# Mutations in an antibody Fv directed at a bacterial Pleckstrin homology domain

The binder covers a surface of strands and loops on its target, a bacterial Pleckstrin homology domain-containing protein, where acidic and basic side chains lie among exposed hydrophobic ones. All structures and effects on binding described here are computed estimates, presumably reasonable but never measured.

Target sequence: MGLFDGLMGNASEVKVEDVKKEFGNLLIQNEKIEKAYKLIRDLFIFSNKRLILIDKQGMTGKKIEYHSIPYKNITHFSIETAGTFDLDAELKIWVSGMSEPIGKTFNKQLNIYDVHAVLANYVLTEK

Starting Fv: VH: EVQLVQSGAEVKKPGSSVKVSCKASGGNFRKSEISWVRQAPGQGLEWMGGIIPIYDDSNYAQKFQGRVTITADESTSTAYMELSSLRSEDTAVYYCARRRDKNSVKFESWGQGTLVTVSS VL: NFMLTQPHSVSESPGKTVTISCTRSSGSIRSILPYWYQQRPGSAPTTVIYRPPNGRSGVPDRFSGSIDSSSNSASLTISGLKTEDEADYYCQSFDDSVDVYVFGGGTKLTVL

Folding the sequences together gives this model.
């Protein structure tokens, strides 16, 4: 039973409770998972404190990178859609101190624009 | 633009092995996924397995587990598929196919195919 | 593991419209939408370029994709059929529970 069994009405968005069961041990005190999105092999977890990228490496996923990115360290981000008829689109995220952006391919059915809006909310809207 | 060029046709006897090569030009071979897909005469496409060279990590369809080995040589940008204990039902065209990265399921480039004939 | 089921063959006259279905046996078709490939006799498969289910209008193309959640299927629709469209068509998806790629059985399109 994988995270795809917990998908919501948005095909890419995963139920927070399922993500918390699997990855809740990564959280610190007063940290809560607010939204999560599943790619083919990777997972975007939006907490109230940071973006956590779960990067399944290789063909088998034997090796997993847990990449924590404080929202304040995200300098800019972009969506590049392939031509009109490609299902794939790319989200790029630039992080302070990194020489290359983080690029992740999304299926357009996952509504990459929804992911972009959520990211923008955390990065741009500060109190 | 990525091109995939495969080795030539082979005729093999039952019980032997075959090793097919797939040389890539263009693109980033190290980070690409190279998959092998076969097609028996008059039949559909069947995924056999694949490798992502930078991780040196292969996965195989259960049907071929134990008989297939997929490897990559980054210095020559070449992937290999070796199928052992050949049987007559292994007669097929073997294709290599490339994906740009692990978060896409699209095979965007295909080799020309390699006919392997297994007969006595 | 899931399977992708396609009709064995479809046919239609030039200028008309045909739809090729791809039905997923278990798990949601929406979890990983399939891609489509065209294969002419004696040739390697090629990726079909088509308008995705939620694609914006304004780019004309004869090839489009659609999703039917109630039947758990995706479809490729080809309008304005040409004789050059005659080929075998395969849908393909990914089973993330075992990290393997899945092809449909293929559909032979005949243009009469």
């Amino acid at each position: 039973m994988g995270l795809f069994d917990g998908l919501m009405g948005n095909a890419s968005e995963v139920k927070v409770e399922d993500v918390k069961k699997e990855f809740g041990n990564l959280l610190i005190q007063n940290e809560k998972i607010e939204k999560a999105y599943k790619l083919i092999r990777d997972l975007f977890i939006f907490s109230n404190k940071r973006l956590i990228l779960i990067d399944k490496q290789g063909m088998t996923g034997k090796k997993i990178e847990y990449h924590s990115i404080p929202y304040k360290n995200i300098t800019h981000f972009s969506i590049e859609t392939a031509g009109t008829f490609d299902l794939d689109a790319e989200l790029k995220i630039w992080v302070s101190g990194m020489s290359e952006p983080i690029g992740k391919t999304f299926n357009k059915q996952l509504n990459i624009y929804d992911v972009h809006a959520v990211l923008a909310n955390y990065v741009l809207t500060e109190k | 633009e990525v091109q995939l060029v495969q080795s030539g046709a082979e005729v093999k006897k039952p019980g032997s092995s075959v090793k097919v090569s797939c040389k890539a030009s263009g693109g980033n071979f190290r980070k690409s996924e190279i998959s092998w897909v076969r097609q028996a005469p008059g039949q559909g496409l069947e995924w056999m397995g694949g490798i992502i060279p930078i991780y040196d990590d292969s996965n195989y369809a259960q049907k071929f587990q134990g008989r297939v080995t997929i490897t990559a040589d980054e210095s020559t940008s070449t992937a290999y598929m070796e199928l052992s204990s050949l049987r007559s039902e292994d007669t097929a065209v073997y294709y290599c196919a490339r994906r740009r990265d692990k978060n896409s399921v699209k095979f965007e480039s295909w080799g020309q195919g390699t006919l392997v004939t297994v007969s006595s | 593991n899931f399977m992708l089921t396609q009709p064995h063959s479809v046919s239609e006259s030039p200028g008309k419209t045909v739809t090729i279905s791809c039905t997923r046996s278990s798990g949601s078709i929406r979890s990983i939408l399939p891609y489509w490939y065209q294969q002419r006799p004696g040739s390697a498969p090629t990726t079909v370029i088509y308008r995705p289910p939620n694609g914006r209008s304004g780019v004309p193309d004869r090839f489009s994709g659609s999703i039917d959640s109630s039947s758990n299927s995706a479809s490729l629709t080809i309008s304005g059929l040409k004789t050059e469209d005659e080929a075998d068509y395969y849908c393909q998806s990914f089973d993330d529970s075992v990290d393997v790629y899945v092809f449909g059985g293929g559909t032979k399109l005949t243009v009469l």

Numbering is sequential along each chain and follows no antibody scheme. Binder residues are marked heavy or light. Each design is compared with the template, the best design so far.

## CDR-H2 and the light-chain rim

As a result of heavy Asp56Gly and light Pro52Leu, predicted affinity toward the target is gained. Light Pro52 rests on target Phe85 and Leu87, whereas the longer leucine meets target Met8 and Gln109. Heavy position 56 makes no lasting contact with either residue in place. Neither mutation can be credited alone, and both enter the template.

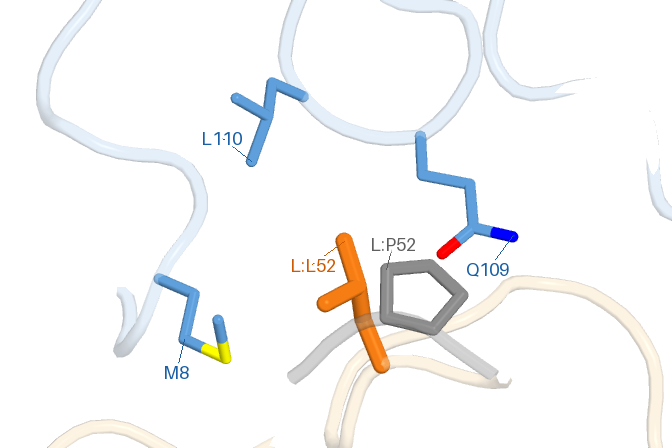
Light Pro52Leu, with the old binder laid onto the new pose, the old side chain in gray, the new in orange, and target Met8, Gln109 and Leu110 in blue. Each close-up shows one of several predicted models, with close polar atoms joined by dashes; some don't hold up in repeat predictions, and the text doesn't count them.

In the light Leu33Phe design, modelled recognition of the target is about the same. The leucine touches target Met8, and the ring adds target Ala11, Gln109 and Leu110. The wider contact brings no evident benefit, and the template keeps leucine.

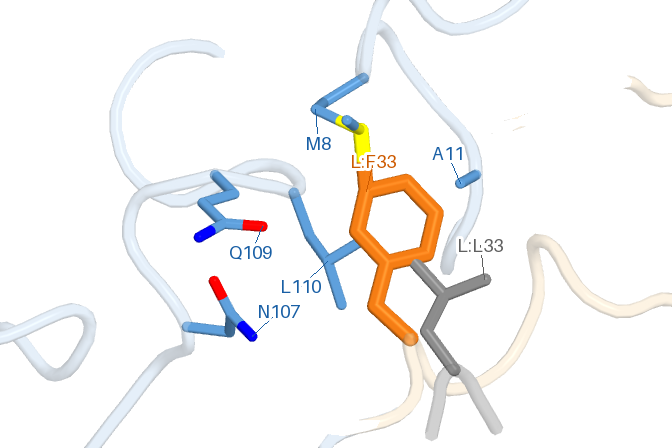
Light Leu33Phe beside target Met8, Ala11, Gln109 and Leu110.

## CDR-H3 and the loops around it

The model suggests that heavy Lys106Arg with light Tyr101Glu enhances recognition of the target. The arginine retains the lysine's salt bridge to target Asp86 and also lies against target Leu87. Light Tyr101 gives up its hydrogen bond to target Arg41, and the glutamate finds no stable partner. The binder also repositions, so the gain may arise away from either site. Both mutations are carried forward.

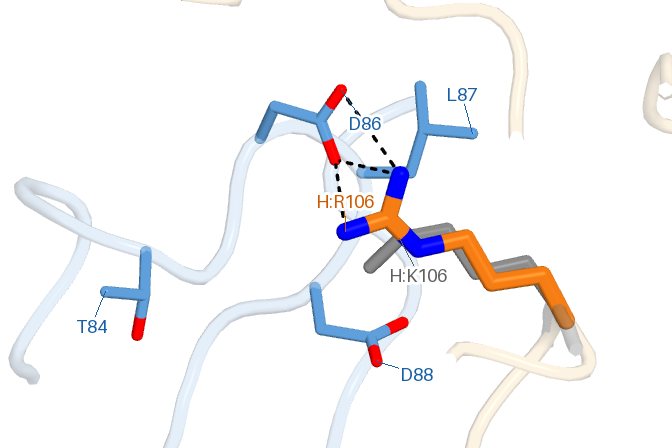
Heavy Lys106Arg beside target Asp86, Leu87 and Asp88.

With heavy Ser58Ala and the reversion heavy Arg106Lys, affinity is expected to stay about level. Heavy position 58 only grazes target Met59 and Thr60 in either form. In a shifted pose, the lysine keeps the bridge to target Asp86 but loses target Leu87. Either positive side chain therefore seems adequate, although the reversion is not tested alone. The template is unchanged.

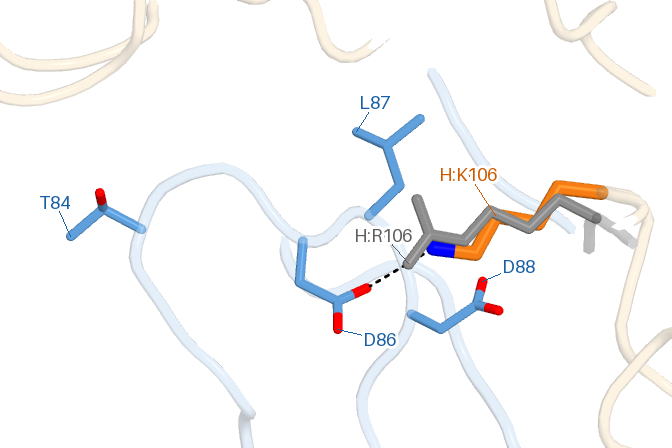
Heavy Arg106Lys beside target Asp86, Leu87 and Asp88.

When the design bearing heavy Asp101Leu and light Asp96Trp is set against the template, its computed binding is far inferior. Heavy Asp101 forfeits a hydrogen bond to target Thr105, and light Asp96 a salt bridge to target Lys38. The tryptophan spreads over target Lys38, Ile40, Arg41 and Lys56 and bonds to nearby backbone, but heavy Lys102 and Asn103 lose hydrogen bonds around target Arg41. The added bulk apparently cannot replace these polar pairings, and both mutations are dropped.

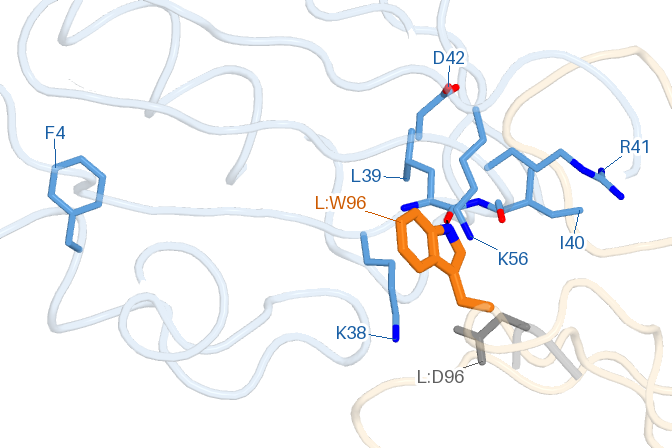
Light Asp96Trp beside target Lys38, Ile40, Arg41 and Lys56.

Relative to the template, heavy Ser104Asp with light Ser31Thr is predicted to disfavor complex formation. Heavy Ser104 hydrogen-bonds to target Asp88, whereas aspartate sets one negative charge beside another, a plausible cause of the decline. The light-chain mutation removes only glancing contacts with target Phe4, Leu7 and Ala11. The pose also moves, and neither mutation is kept.

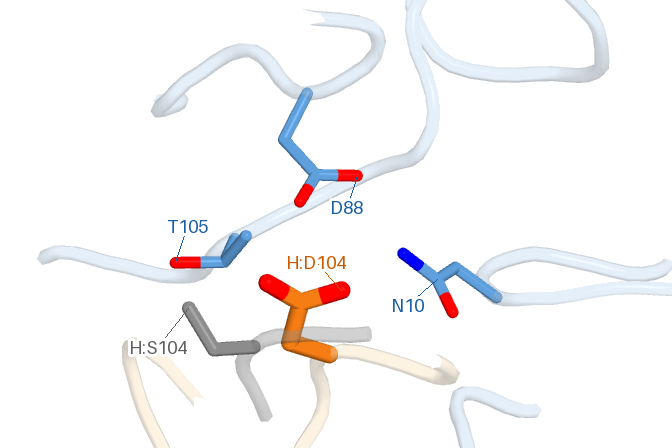
Heavy Ser104Asp beside target Asp88 and Thr105.

As a result of heavy Lys102Tyr and light Leu33Tyr, much predicted affinity is lost. Heavy Lys102 forms salt bridges with target Asp42 and Asp55 and bonds to the backbone of target Lys56. Tyrosine can hydrogen-bond to target Asp55 but has no charge to offer the acidic pair, which probably contributes to the loss. Light position 33 moves from target Gln109 to Met8 as the binder resettles. The template stands.

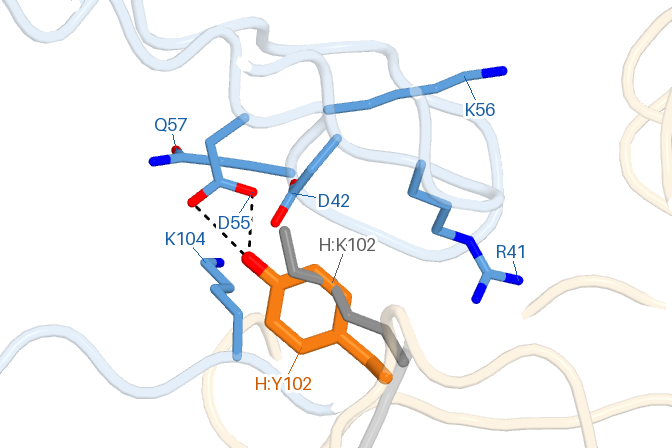
Heavy Lys102Tyr beside target Arg41, Asp42 and Asp55.

In the design with heavy Lys102Asp and light Phe94Gln, modelled recognition is far poorer. The aspartate pairs with target Arg41 but faces like charges at target Asp42 and Asp55, and heavy Glu33 loses its own bridge to that arginine in the altered pose. Light Phe94 lies against target Ile40 and Arg41, whereas glutamine only brushes the isoleucine. Charge repulsion and lost packing may both contribute, and the pair is discarded.

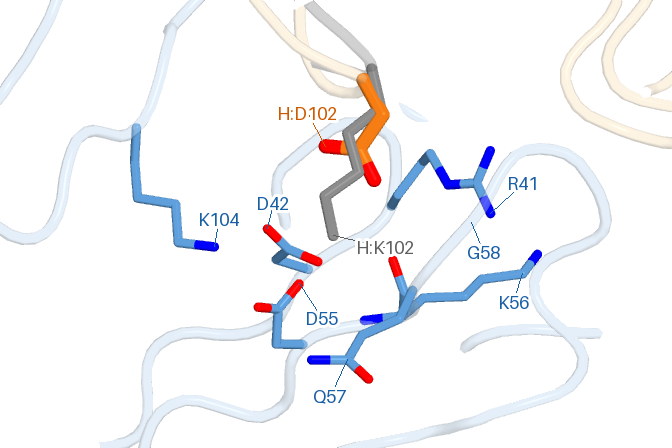
Heavy Lys102Asp beside target Arg41, Asp42 and Asp55.

## The CDR-H2 and CDR-L1 flanks

The model suggests that heavy Ile52Val with heavy Pro53Asn greatly hinders recognition. Isoleucine covers target Gly58 and Met59, while the shorter valine reaches only the methionine. Heavy position 53 has no persistent contact before or after, although removing a proline could loosen the loop. This design cannot separate the two effects, and neither mutation is retained.

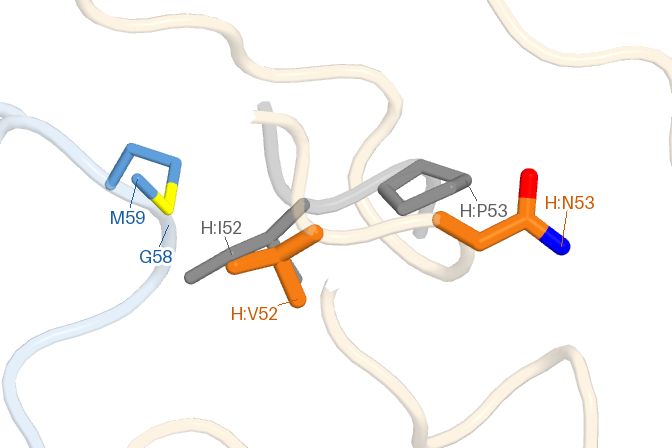
Heavy Ile52Val and Pro53Asn beside target Gly58 and Met59.

With light Leu33Phe alone, now on the current template, affinity is expected to increase. Here the leucine touches target Gln109, whereas the ring settles against target Ala11, Ser12, Ile40 and Leu110. Light Tyr35 meanwhile loses hydrogen bonds to target Asn107 and Gln109. Since this mutation's earlier neutral result, the template has acquired heavy Lys106Arg and light Tyr101Glu and changed pose, which may let the ring reach a more suitable hydrophobic patch. Light Phe33 joins the template.

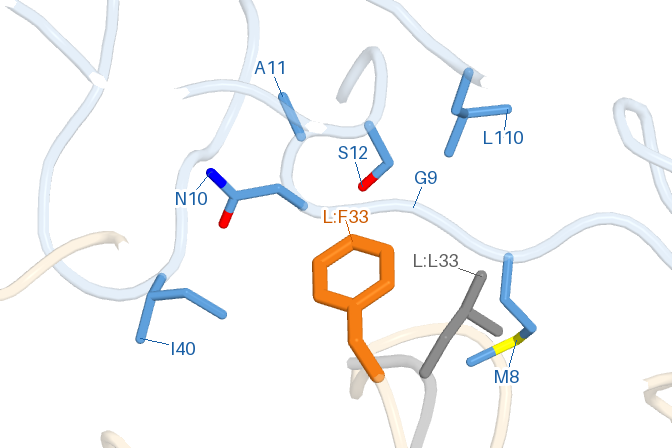
Light Leu33Phe beside target Ala11, Ser12, Ile40 and Leu110.

## The target's Arg41 and Met59 loops

Set against this template, the design with heavy Lys102Leu and light Tyr35Phe shows inferior computed binding. Leucine leans on target Arg41 and Met59 but gives up the salt bridges to target Asp42 and Asp55. Light position 35 contacts target Leu87 with or without its hydroxyl, so the missing charge is the likelier cause. Neither mutation is adopted.

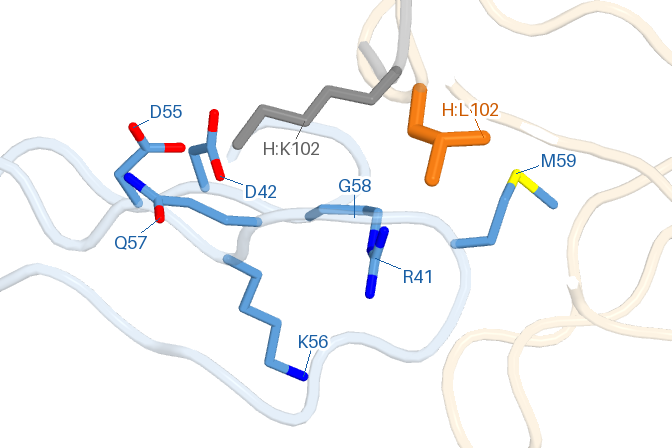
Heavy Lys102Leu beside target Arg41, Asp42, Asp55 and Met59.

Relative to the template, heavy Lys102Glu is predicted to strongly disfavor complex formation. The lysine's salt bridges and hydrogen bonds disappear, and a carboxylate now sits near target Asp55. Heavy Glu33, Arg100 and Asp101 also lose polar contacts. This single mutation isolates the position and supports the inference that the acidic site needs a positive partner. The lysine stays.

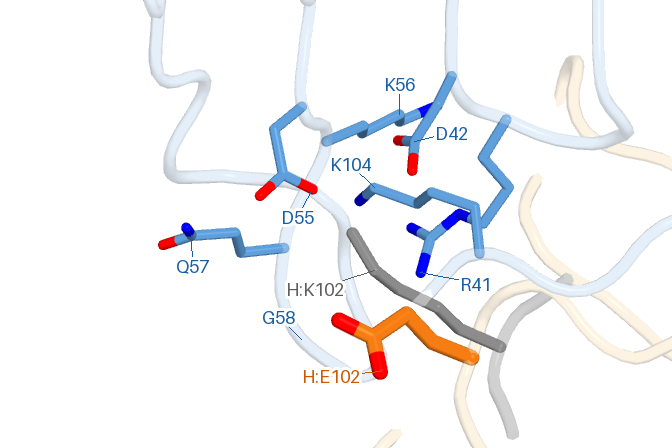
Heavy Lys102Glu beside target Arg41, Asp42 and Asp55.

As a result of heavy Ile52Val alone, predicted affinity falls sharply. Valine again holds target Met59 but not Gly58, and light Phe33 slips off target Ser12. Removing one methylene group thus suffices for a large loss, even with heavy Pro53 in place. Close fit against the glycine may matter, although so small a change in contacts does not fully explain the size of the effect. The template keeps isoleucine.

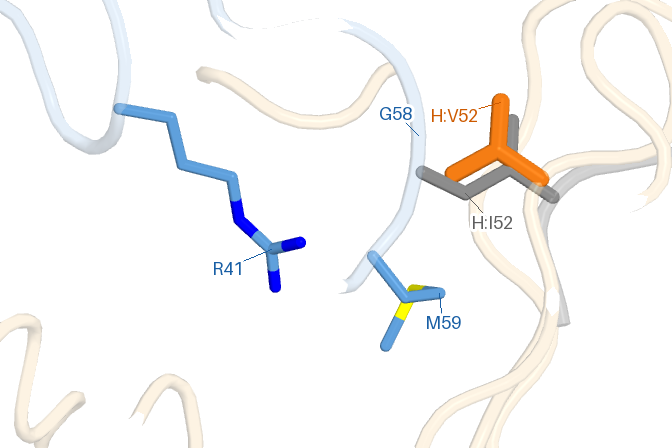
Heavy Ile52Val beside target Arg41, Gly58 and Met59.

In the design with heavy Lys102Gln and light Arg56Pro, modelled recognition is much poorer. Glutamine hydrogen-bonds to target Asp42 and to the backbone of target Lys56 and Gly58, but these neutral bonds seem a poor substitute for the lysine's salt bridges. Proline also removes the contact of light Arg56 with target Tyr113 and may share responsibility. Both mutations are set aside.

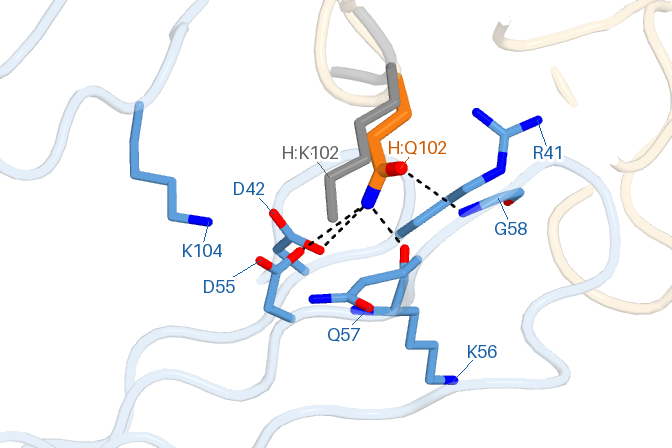
Heavy Lys102Gln beside target Asp42, Asp55, Lys56 and Gly58.

The model suggests that heavy Gly50Arg hinders recognition of the target. Glycine scarcely reaches target Met59, while arginine presses against it and brings a positive charge close to target Arg41. Heavy Glu33 loses contact with target Met59, and heavy Ile52 with target Gly58. Crowding and repulsion probably outweigh a new salt bridge from light Asp99 to target Arg41, and glycine is retained.

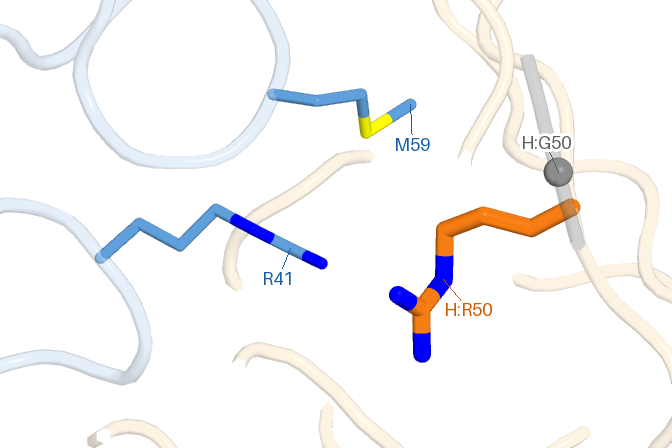
Heavy Gly50Arg beside target Arg41 and Met59.

## The whole interface

The best design combines heavy Asp56Gly and Lys106Arg with light Leu33Phe, Pro52Leu and Tyr101Glu. Its predicted binding is far better than that of the starting Fv, although confidence in the modelled interface is moderate.

Final Fv: VH: EVQLVQSGAEVKKPGSSVKVSCKASGGNFRKSEISWVRQAPGQGLEWMGGIIPIYGDSNYAQKFQGRVTITADESTSTAYMELSSLRSEDTAVYYCARRRDKNSVRFESWGQGTLVTVSS VL: NFMLTQPHSVSESPGKTVTISCTRSSGSIRSIFPYWYQQRPGSAPTTVIYRLPNGRSGVPDRFSGSIDSSSNSASLTISGLKTEDEADYYCQSFDDSVDVEVFGGGTKLTVL

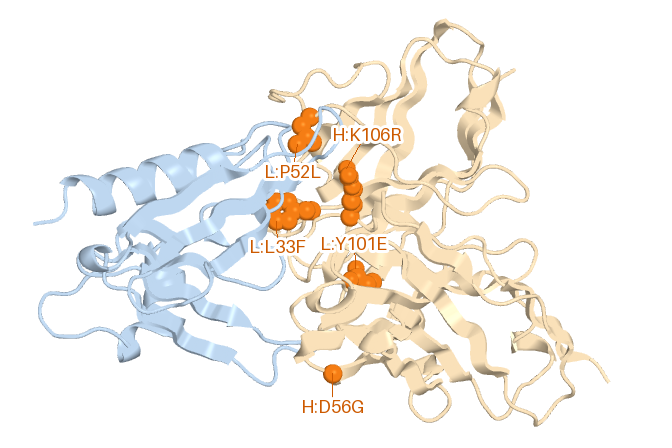
The final complex, with the target in pale blue, the binder in pale orange, and side chains that differ from the start as orange spheres.

The predictions favor a CDR-H3 that complements the target's acidic residues. This means lysine at heavy 102 for target Asp42 and Asp55, a neutral hydrogen-bond donor such as serine at heavy 104 for target Asp88, and arginine or lysine at heavy 106 for target Asp86. On the flanks they favor hydrophobic fit, with isoleucine at heavy 52 over target Gly58 and Met59 and, depending on the pose, phenylalanine at light 33 against target Ile40 and Leu110. Heavy Asp101, light Asp96 and light Phe94 also appear worth keeping, though the evidence comes only from paired mutations.

The predictions argue against acidic or uncharged replacements for heavy Lys102, an acid at heavy 104, a shorter side chain at heavy 52, and a bulky cation at heavy 50. New contacts do not by themselves promise better modelled binding, especially when they come at the cost of existing charge pairs.